Interviewer: What surface of the target does the binder cover?

Designer: The target is a DUF1820 domain-containing protein from a Gammaproteobacteria bacterium. The binder, a 77-residue minibinder, lays two helices across a patch of strands, loops and a short helix, part hydrophobic and part polar. All structures and binding effects here are computed estimates, untested by experiment.

Interviewer: The target sequence is: MADDKKHVYRIYFHNQGQIYEVYAHSIYQSDLYGFVEIEDYVFGEKSQMVIDPSEDKLRTEFAGVQRSFIPIHAIVRVDEVEKEGTAKITDSAGATVTPFPLPMPDKKG

The starting binder is: MSEELENALEVFAQAADLFRRSLEVFREFLERADPGSEKTERYEQIHISHIRSELSNLQSQYAEIRRLVAEERRRQQ

A model of the two together, with the target as the first chain:
Amino acid sequence: MADDKKHVYRIYFHNQGQIYEVYAHSIYQSDLYGFVEIEDYVFGEKSQMVIDPSEDKLRTEFAGVQRSFIPIHAIVRVDEVEKEGTAKITDSAGATVTPFPLPMPDKKG
Amino acid sequence: MSEELENALEVFAQAADLFRRSLEVFREFLERADPGSEKTERYEQIHISHIRSELSNLQSQYAEIRRLVAEERRRQQ
């Protein structure tokens, strides 16, 4: 019998002034125009391994969440990966995909 | 100007851009929506919820900028 593996997506998005890095099995464009839906969040095991404090916060924040609606323009990047990594929260100042507007030639003072 | 203040201004500008884009998406939704349908009402609430959240973030970022400006002014006295 063929071995069907679920896809794992690594998703970066802007949320409340930070960049969320999460892992999930499903992300797709919503019937709600301008949004994606993220389902089946994946977090690391809580066994005797060291747990990143940022991941623990995210595990708690997304506890009980069946799906999230995220605006497409808030998505920084989506990668398909072989297995989940550690979910993280970082400051938005490091974002590279949604930059500030660069200086423009004809700017009002 | 301190590096902290410069970073705070950059974060605020990013938040403002996200907010502006969310308003554009909402306007496009309203232009296409079937008024009066139950689905349209549900989707409208999702838009409003995100816009409210982004506005709250803008307010927080503005407060941080005010704090940093006040700190810098005090050190220069």

Step 1 is S22→N. What does that serine do?

Designer: It sits in the binder's first helix and hydrogen-bonds to target H73. The variant ranks worse, and no reliable binding pose emerges. Asparagine's longer amide probably fits poorly where a compact hydroxyl meets the histidine.

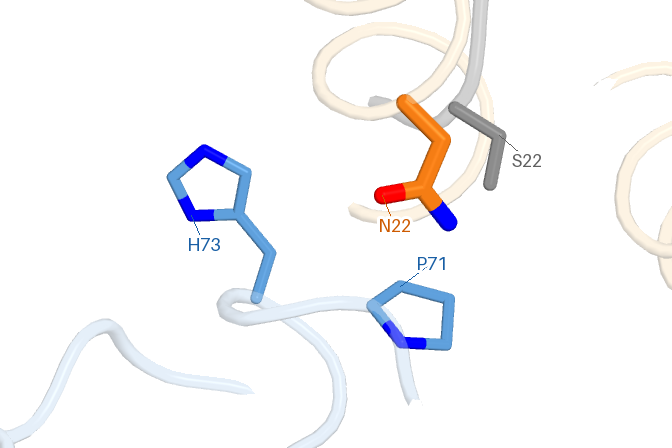
S22→N beside target P71 and H73, with the old side chain gray, the new one orange and target residues blue. Here and below, any dashes link polar atoms that lie close in one sampled model; some don't hold up in repeat predictions, and the text doesn't count them.

Interviewer: What about Q14→F?

Designer: Q14, in the first helix, only grazes target H14 and S92. The substitution is predicted to be harmless. Phenylalanine rests against target H14 and V97, but the pose shifts, and the added contact brings no evident gain.

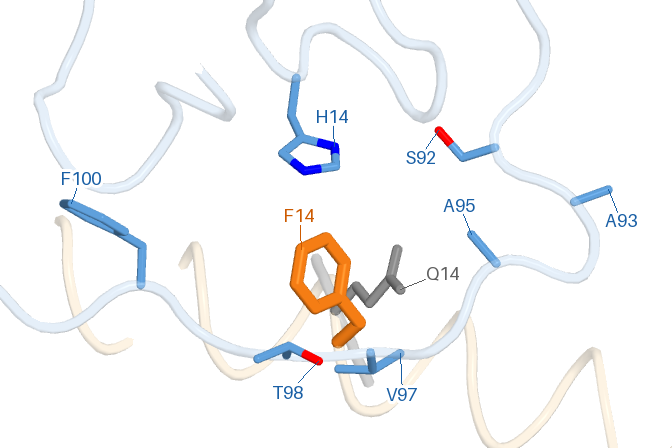
Q14→F with target H14, S92 and V97 among the residues drawn.

Interviewer: Step 3 combines E28→D + R32→W + Y43→V.

Designer: E28 and R32, in the first helix, brush target Y33, while Y43, in the second, lies against target D31 and L32. The combination is far inferior by the score, with no dependable pose. Losing the tyrosine's cover over L32 could matter, but the three effects cannot be separated.

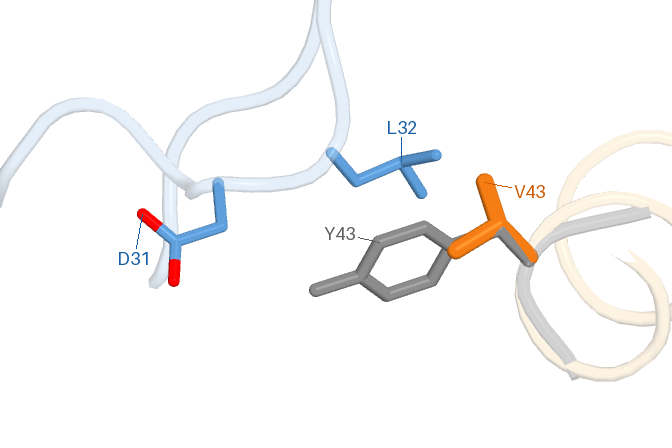
Y43→V near target D31 and L32, with the variant laid onto the earlier pose.

Interviewer: And I46→N alone?

Designer: I46, in the second helix, nestles among target L32, F35 and F69. This is predicted to be very harmful, and the model cannot place the binder with confidence. An amide among those hydrophobic side chains would likely give up water without finding hydrogen-bond partners.

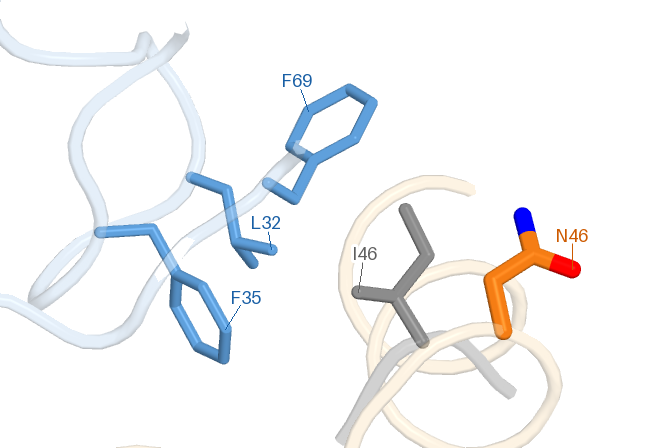
I46→N near target L32, F35 and F69, with the variant laid onto the earlier pose.

Interviewer: Next comes E10→F + Y43→E + I46→L.

Designer: E10, in the first helix, has no stable target contact, while Y43 and I46 share target L32 and its surroundings. The variant ranks about level with the running best, still the starting design. F10 reaches target V97, and both E43 and L46 touch L32. Binder V25 gains target Y33 as binder F29 loses L32. Gains may offset losses, but the tyrosine at least appears replaceable in this setting.

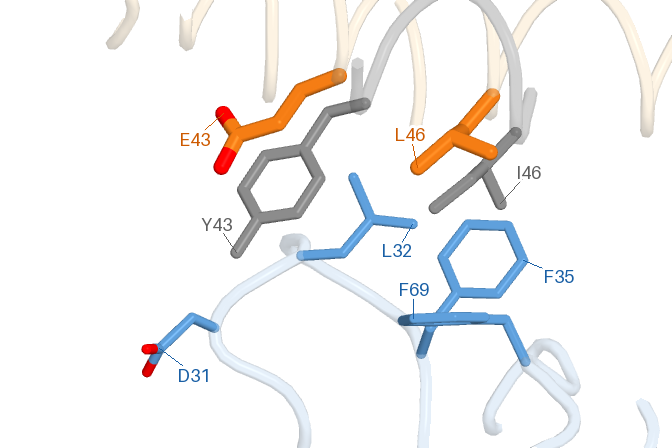
I46→L and Y43→E with target D31, L32, F35 and F69.

Interviewer: What does E10→M do?

Designer: It replaces that same unengaged glutamate, and the score is essentially unchanged. Methionine just skims target V97, probably burying too little surface to matter.

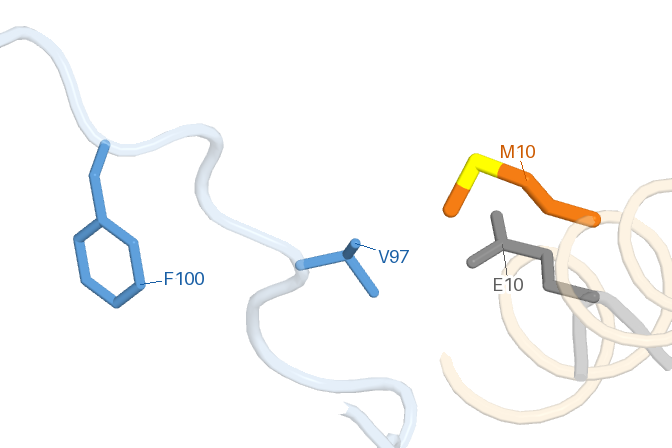
E10→M with target V97 and F100.

Interviewer: How about E28→A?

Designer: E28 has only its faint contact with target Y33. Trimming it is predicted to be harmless. Alanine makes no lasting contact, which suggests the glutamate contributes little.

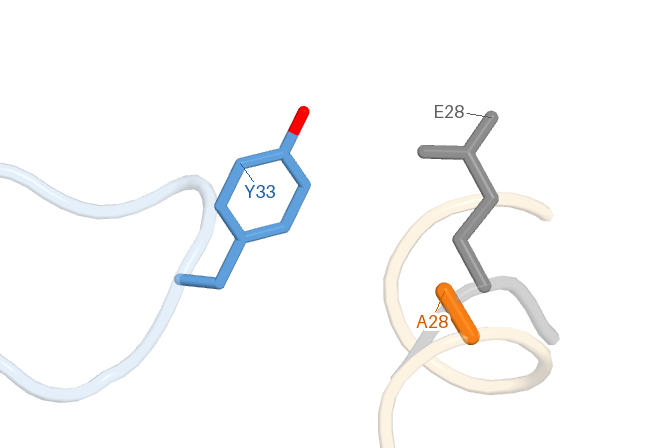
E28→A beside target Y33.

Interviewer: Step 8 is H50→T.

Designer: H50, in the second helix, leans on target F35 and P71 and hydrogen-bonds to the backbone of F69. The variant ranks better and becomes the running best. Threonine keeps the F35 and P71 contacts without the hydrogen bond. A smaller side chain may sit more comfortably against those rings, enough to outweigh the lost bond.

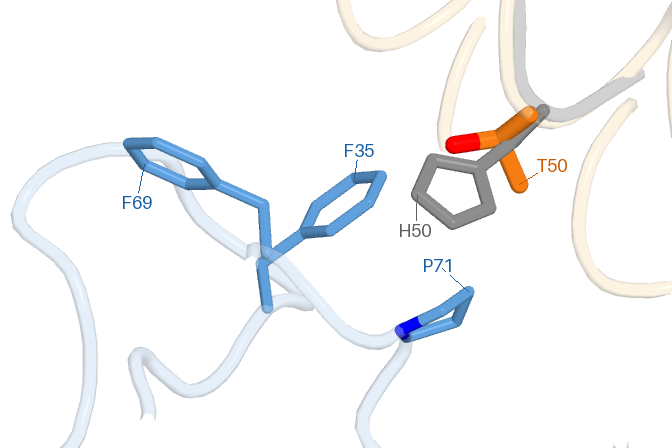
H50→T with target F35, F69 and P71.

Interviewer: With T50 carried forward, what about R21→G?

Designer: R21, in the first helix, lies against target H73. The ranking hardly moves. Glycine barely reaches target H73 and F100, but binder E10 and Q14 gain hydrogen bonds to the target backbone at G94 and S92, and Q14 meets V97. Binder R42 also loses its close approach to the like-charged target R67. These changes may compensate, but R21 stays.

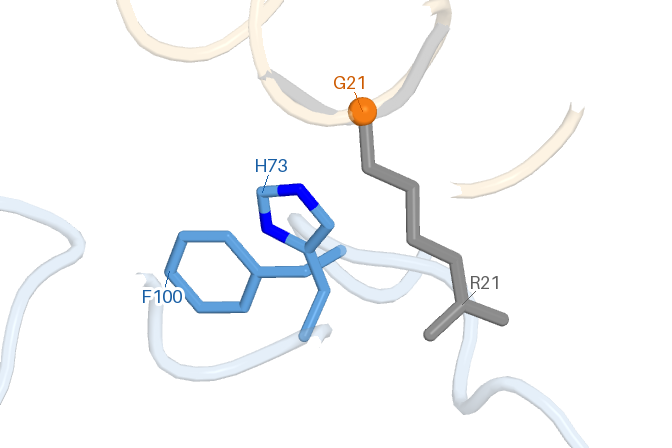
R21→G near target H73 and F100, with the old binder laid onto the new pose.

Interviewer: And S53→N?

Designer: S53, in the second helix, hydrogen-bonds to target Q16, including through a backbone contact. The substitution is predicted to be helpful and joins T50 in the running best. Asparagine retains the Q16 bonds and adds one to target N15. Its amide can both donate and accept hydrogen bonds, which plausibly lets it bridge these polar neighbors.

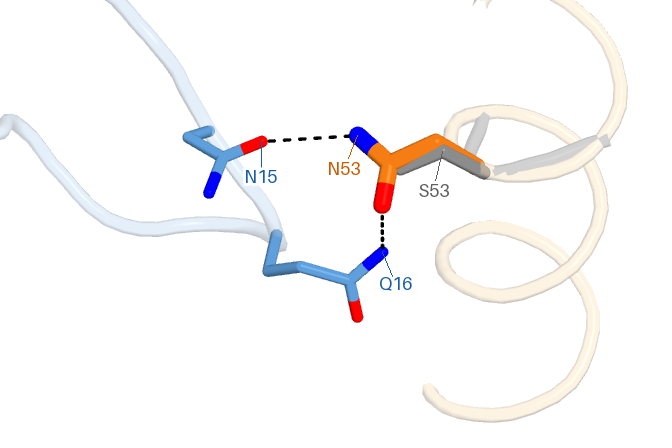
S53→N with target N15 and Q16, the old binder laid onto the new pose.

Interviewer: Step 11 brings V11→T + Y43→T + S56→E.

Designer: V11, in the first helix, rests on target A93, Y43 covers target D31 and L32, and S56, in the second helix, grazes target Q16. The variant ranks far worse. The pose moves, leaving T11 faintly touching target G17 and S92, T43 on L32, and E56 without a steady partner. Binder V25 and E28 engage target Y33 and the R42 clash of charges eases, but F29 loses L32 and N53 loses its bond to N15. Those losses may explain the drop, though no single substitution can be blamed.

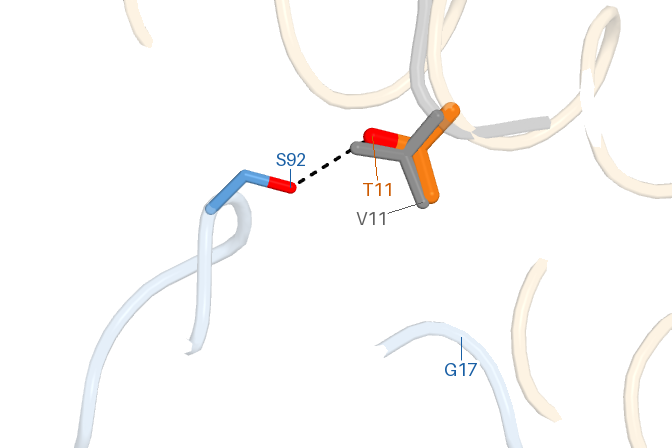
V11→T near target G17 and S92, with the old binder laid onto the new pose.

Interviewer: What happens with S22→T + S49→A + N57→G?

Designer: S22 hydrogen-bonds to target H73. In the second helix, S49 has no regular partner, while N57 touches target Q16 and bonds to the backbone of G17. The trio is superior by the score, so all three enter the running best. T22 keeps the H73 bond and adds one involving the backbone, A49 stays unengaged, and G57 only brushes Q16. In the shifted pose, binder V11 gains target G17, while L18 loses target A74 and I46 loses F35. Threonine's preserved hydroxyl may help, as might alanine's preference for helices, but the credit belongs to the group.

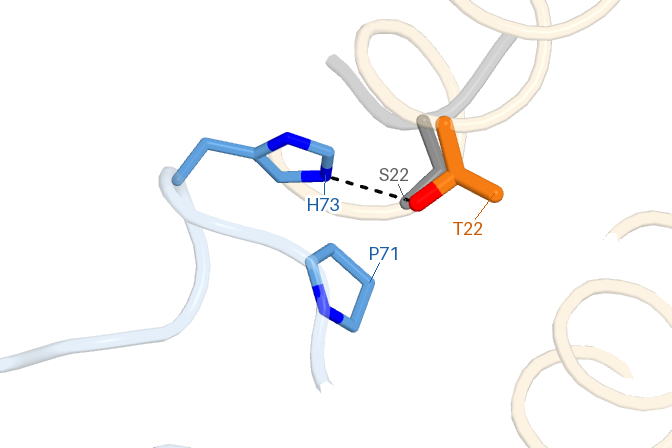
S22→T with target P71 and H73.

Interviewer: Now S56→E is on its own.

Designer: S56 still makes only glancing contact with target Q16. The substitution is predicted to be harmless. The pose shifts, but glutamate touches Q16 just as lightly. It therefore seems an unlikely sole cause of the drop in step 11, although the surrounding design has changed.

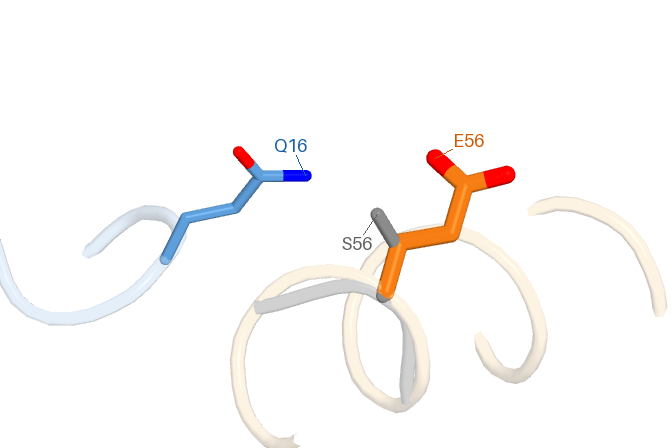
S56→E beside target Q16.

Interviewer: What about E54→A?

Designer: E54, in the second helix, scarcely touches target P71. The variant is inferior by the score. Alanine has no steady contact and the pose moves. So faint a lost contact does not readily explain the result.

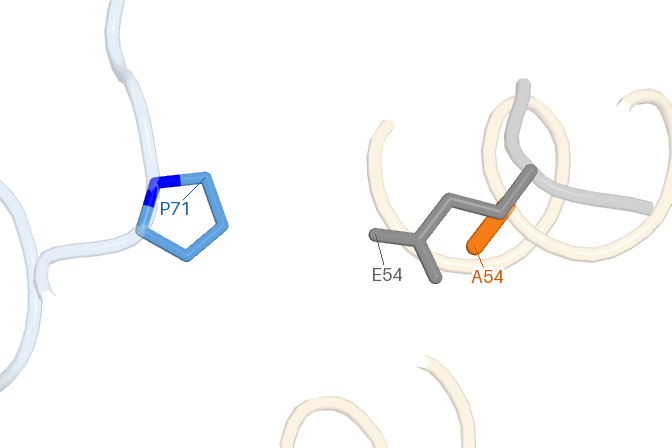
E54→A beside target P71.

Interviewer: Step 15 is R32→I.

Designer: In the running best, R32 has no consistent contact with the target. The variant ranks about the same. Isoleucine finds no partner either, so the position probably lies outside the working interface.

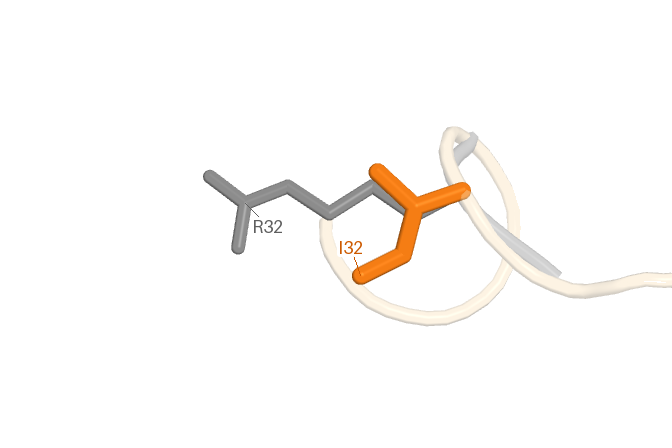
R32→I, with the old binder laid onto the new pose and no target residue close enough to draw.

Interviewer: And V11→T + V25→M + R42→K?

Designer: V11 now sits against target G17, S92 and A93. V25, in the first helix, lightly touches target Y33, G34, F35 and H73, and R42, in the second, is close to the positive target R67. Together the substitutions are predicted to be harmless, with no gain. In a shifted pose, T11 keeps only G17, M25 settles against G34, F35, P71 and H73, K42 is disengaged, and binder I46 regains F35. The extra packing may balance what position 11 loses.

Since V11→T is tolerated here, suspicion for step 11 leans toward Y43→T. Both combinations with a short, branched residue at 43 rank far worse, though neither isolates it.

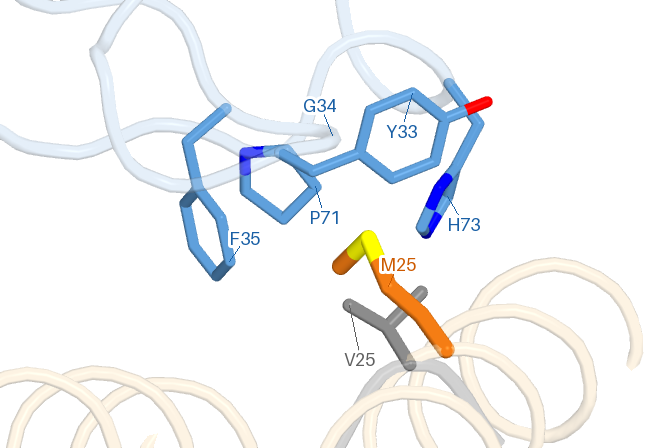
V25→M with target Y33, G34, F35, P71 and H73.

Interviewer: How does N7→M fare?

Designer: N7, early in the first helix, rests against target A93. The score shows no real difference. Methionine touches A93 more loosely, suggesting that this peripheral contact counts for little.

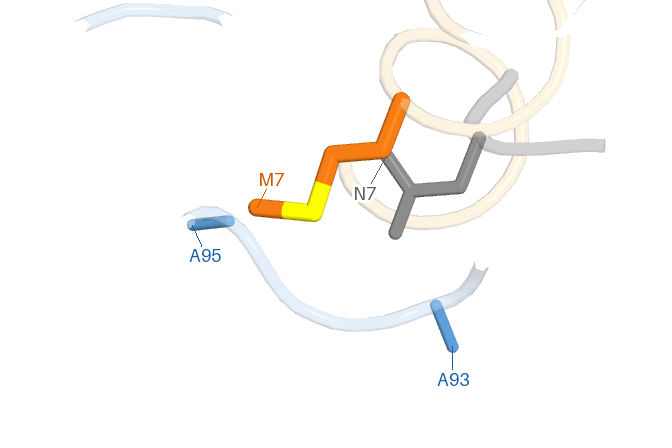
N7→M with target A93 and A95.

Interviewer: Then there is H47→F.

Designer: H47, in the second helix, lies against target L32 and F35. The variant ranks alongside the running best. Phenylalanine has the same partners, so either ring seems to cover them adequately.

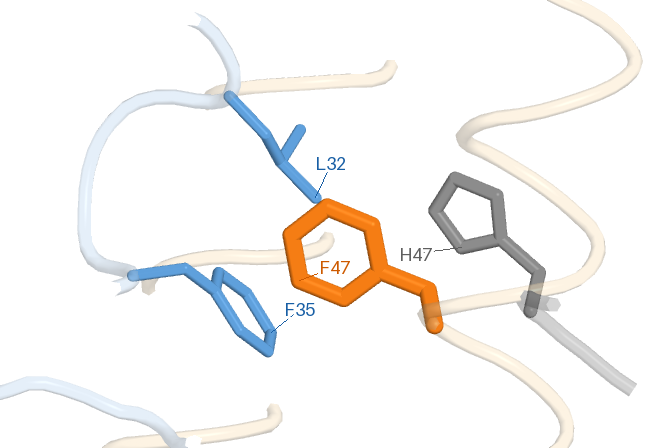
H47→F with target L32 and F35.

Interviewer: And I46→V?

Designer: I46 currently touches target L32 and F69. Shortening it is predicted to be harmless. Valine keeps both and also meets F35. Compared with the asparagine result, this suggests that hydrophobic character matters more here than exact shape.

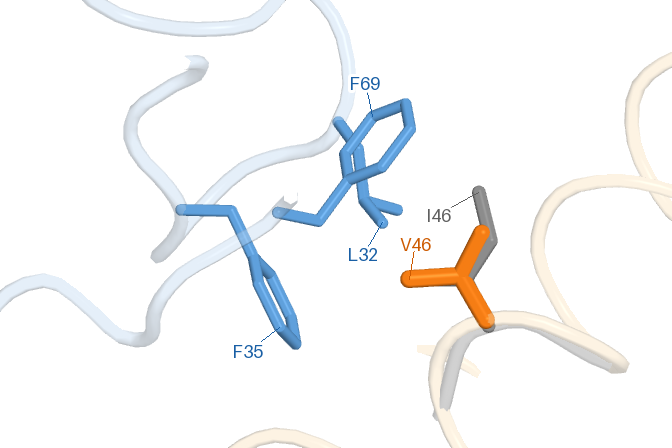
I46→V with target L32, F35 and F69.

Interviewer: Which design is best overall?

Designer: The one from step 12, carrying S22→T + S49→A + H50→T + S53→N + N57→G. It ranks far better than the start, and its interface is predicted with confidence.

Its sequence is: MSEELENALEVFAQAADLFRRTLEVFREFLERADPGSEKTERYEQIHIATIRNELSGLQSQYAEIRRLVAEERRRQQ

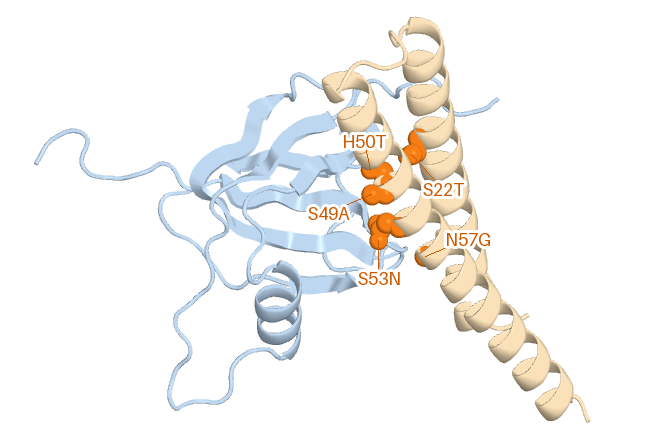
The whole final complex, with the target pale blue, the binder pale orange and side chains that differ from the start as orange spheres.

Interviewer: So what does this target want from a binder?

Designer: The predictions favor hydrophobic cover over target L32, F35, F69 and P71, supplied by binder F29, Y43, I46, H47 and T50. Position 46 takes an aliphatic side chain, 47 accepts histidine or phenylalanine, and 50 does better with threonine than histidine.

They also favor polar anchors beside that patch: a small hydroxyl residue at binder 22 for target H73, and asparagine at 53 for target N15 and Q16. Binder L18 adds packing on target H14 and H73, and V11 on G17, S92 and A93. Hydrophobic substitutions at binder 7, 10, 14 and 32 bring no predicted gain.

They argue against asparagine at 22 or 46, against trimming E54 to alanine and, less certainly, against valine or threonine at 43.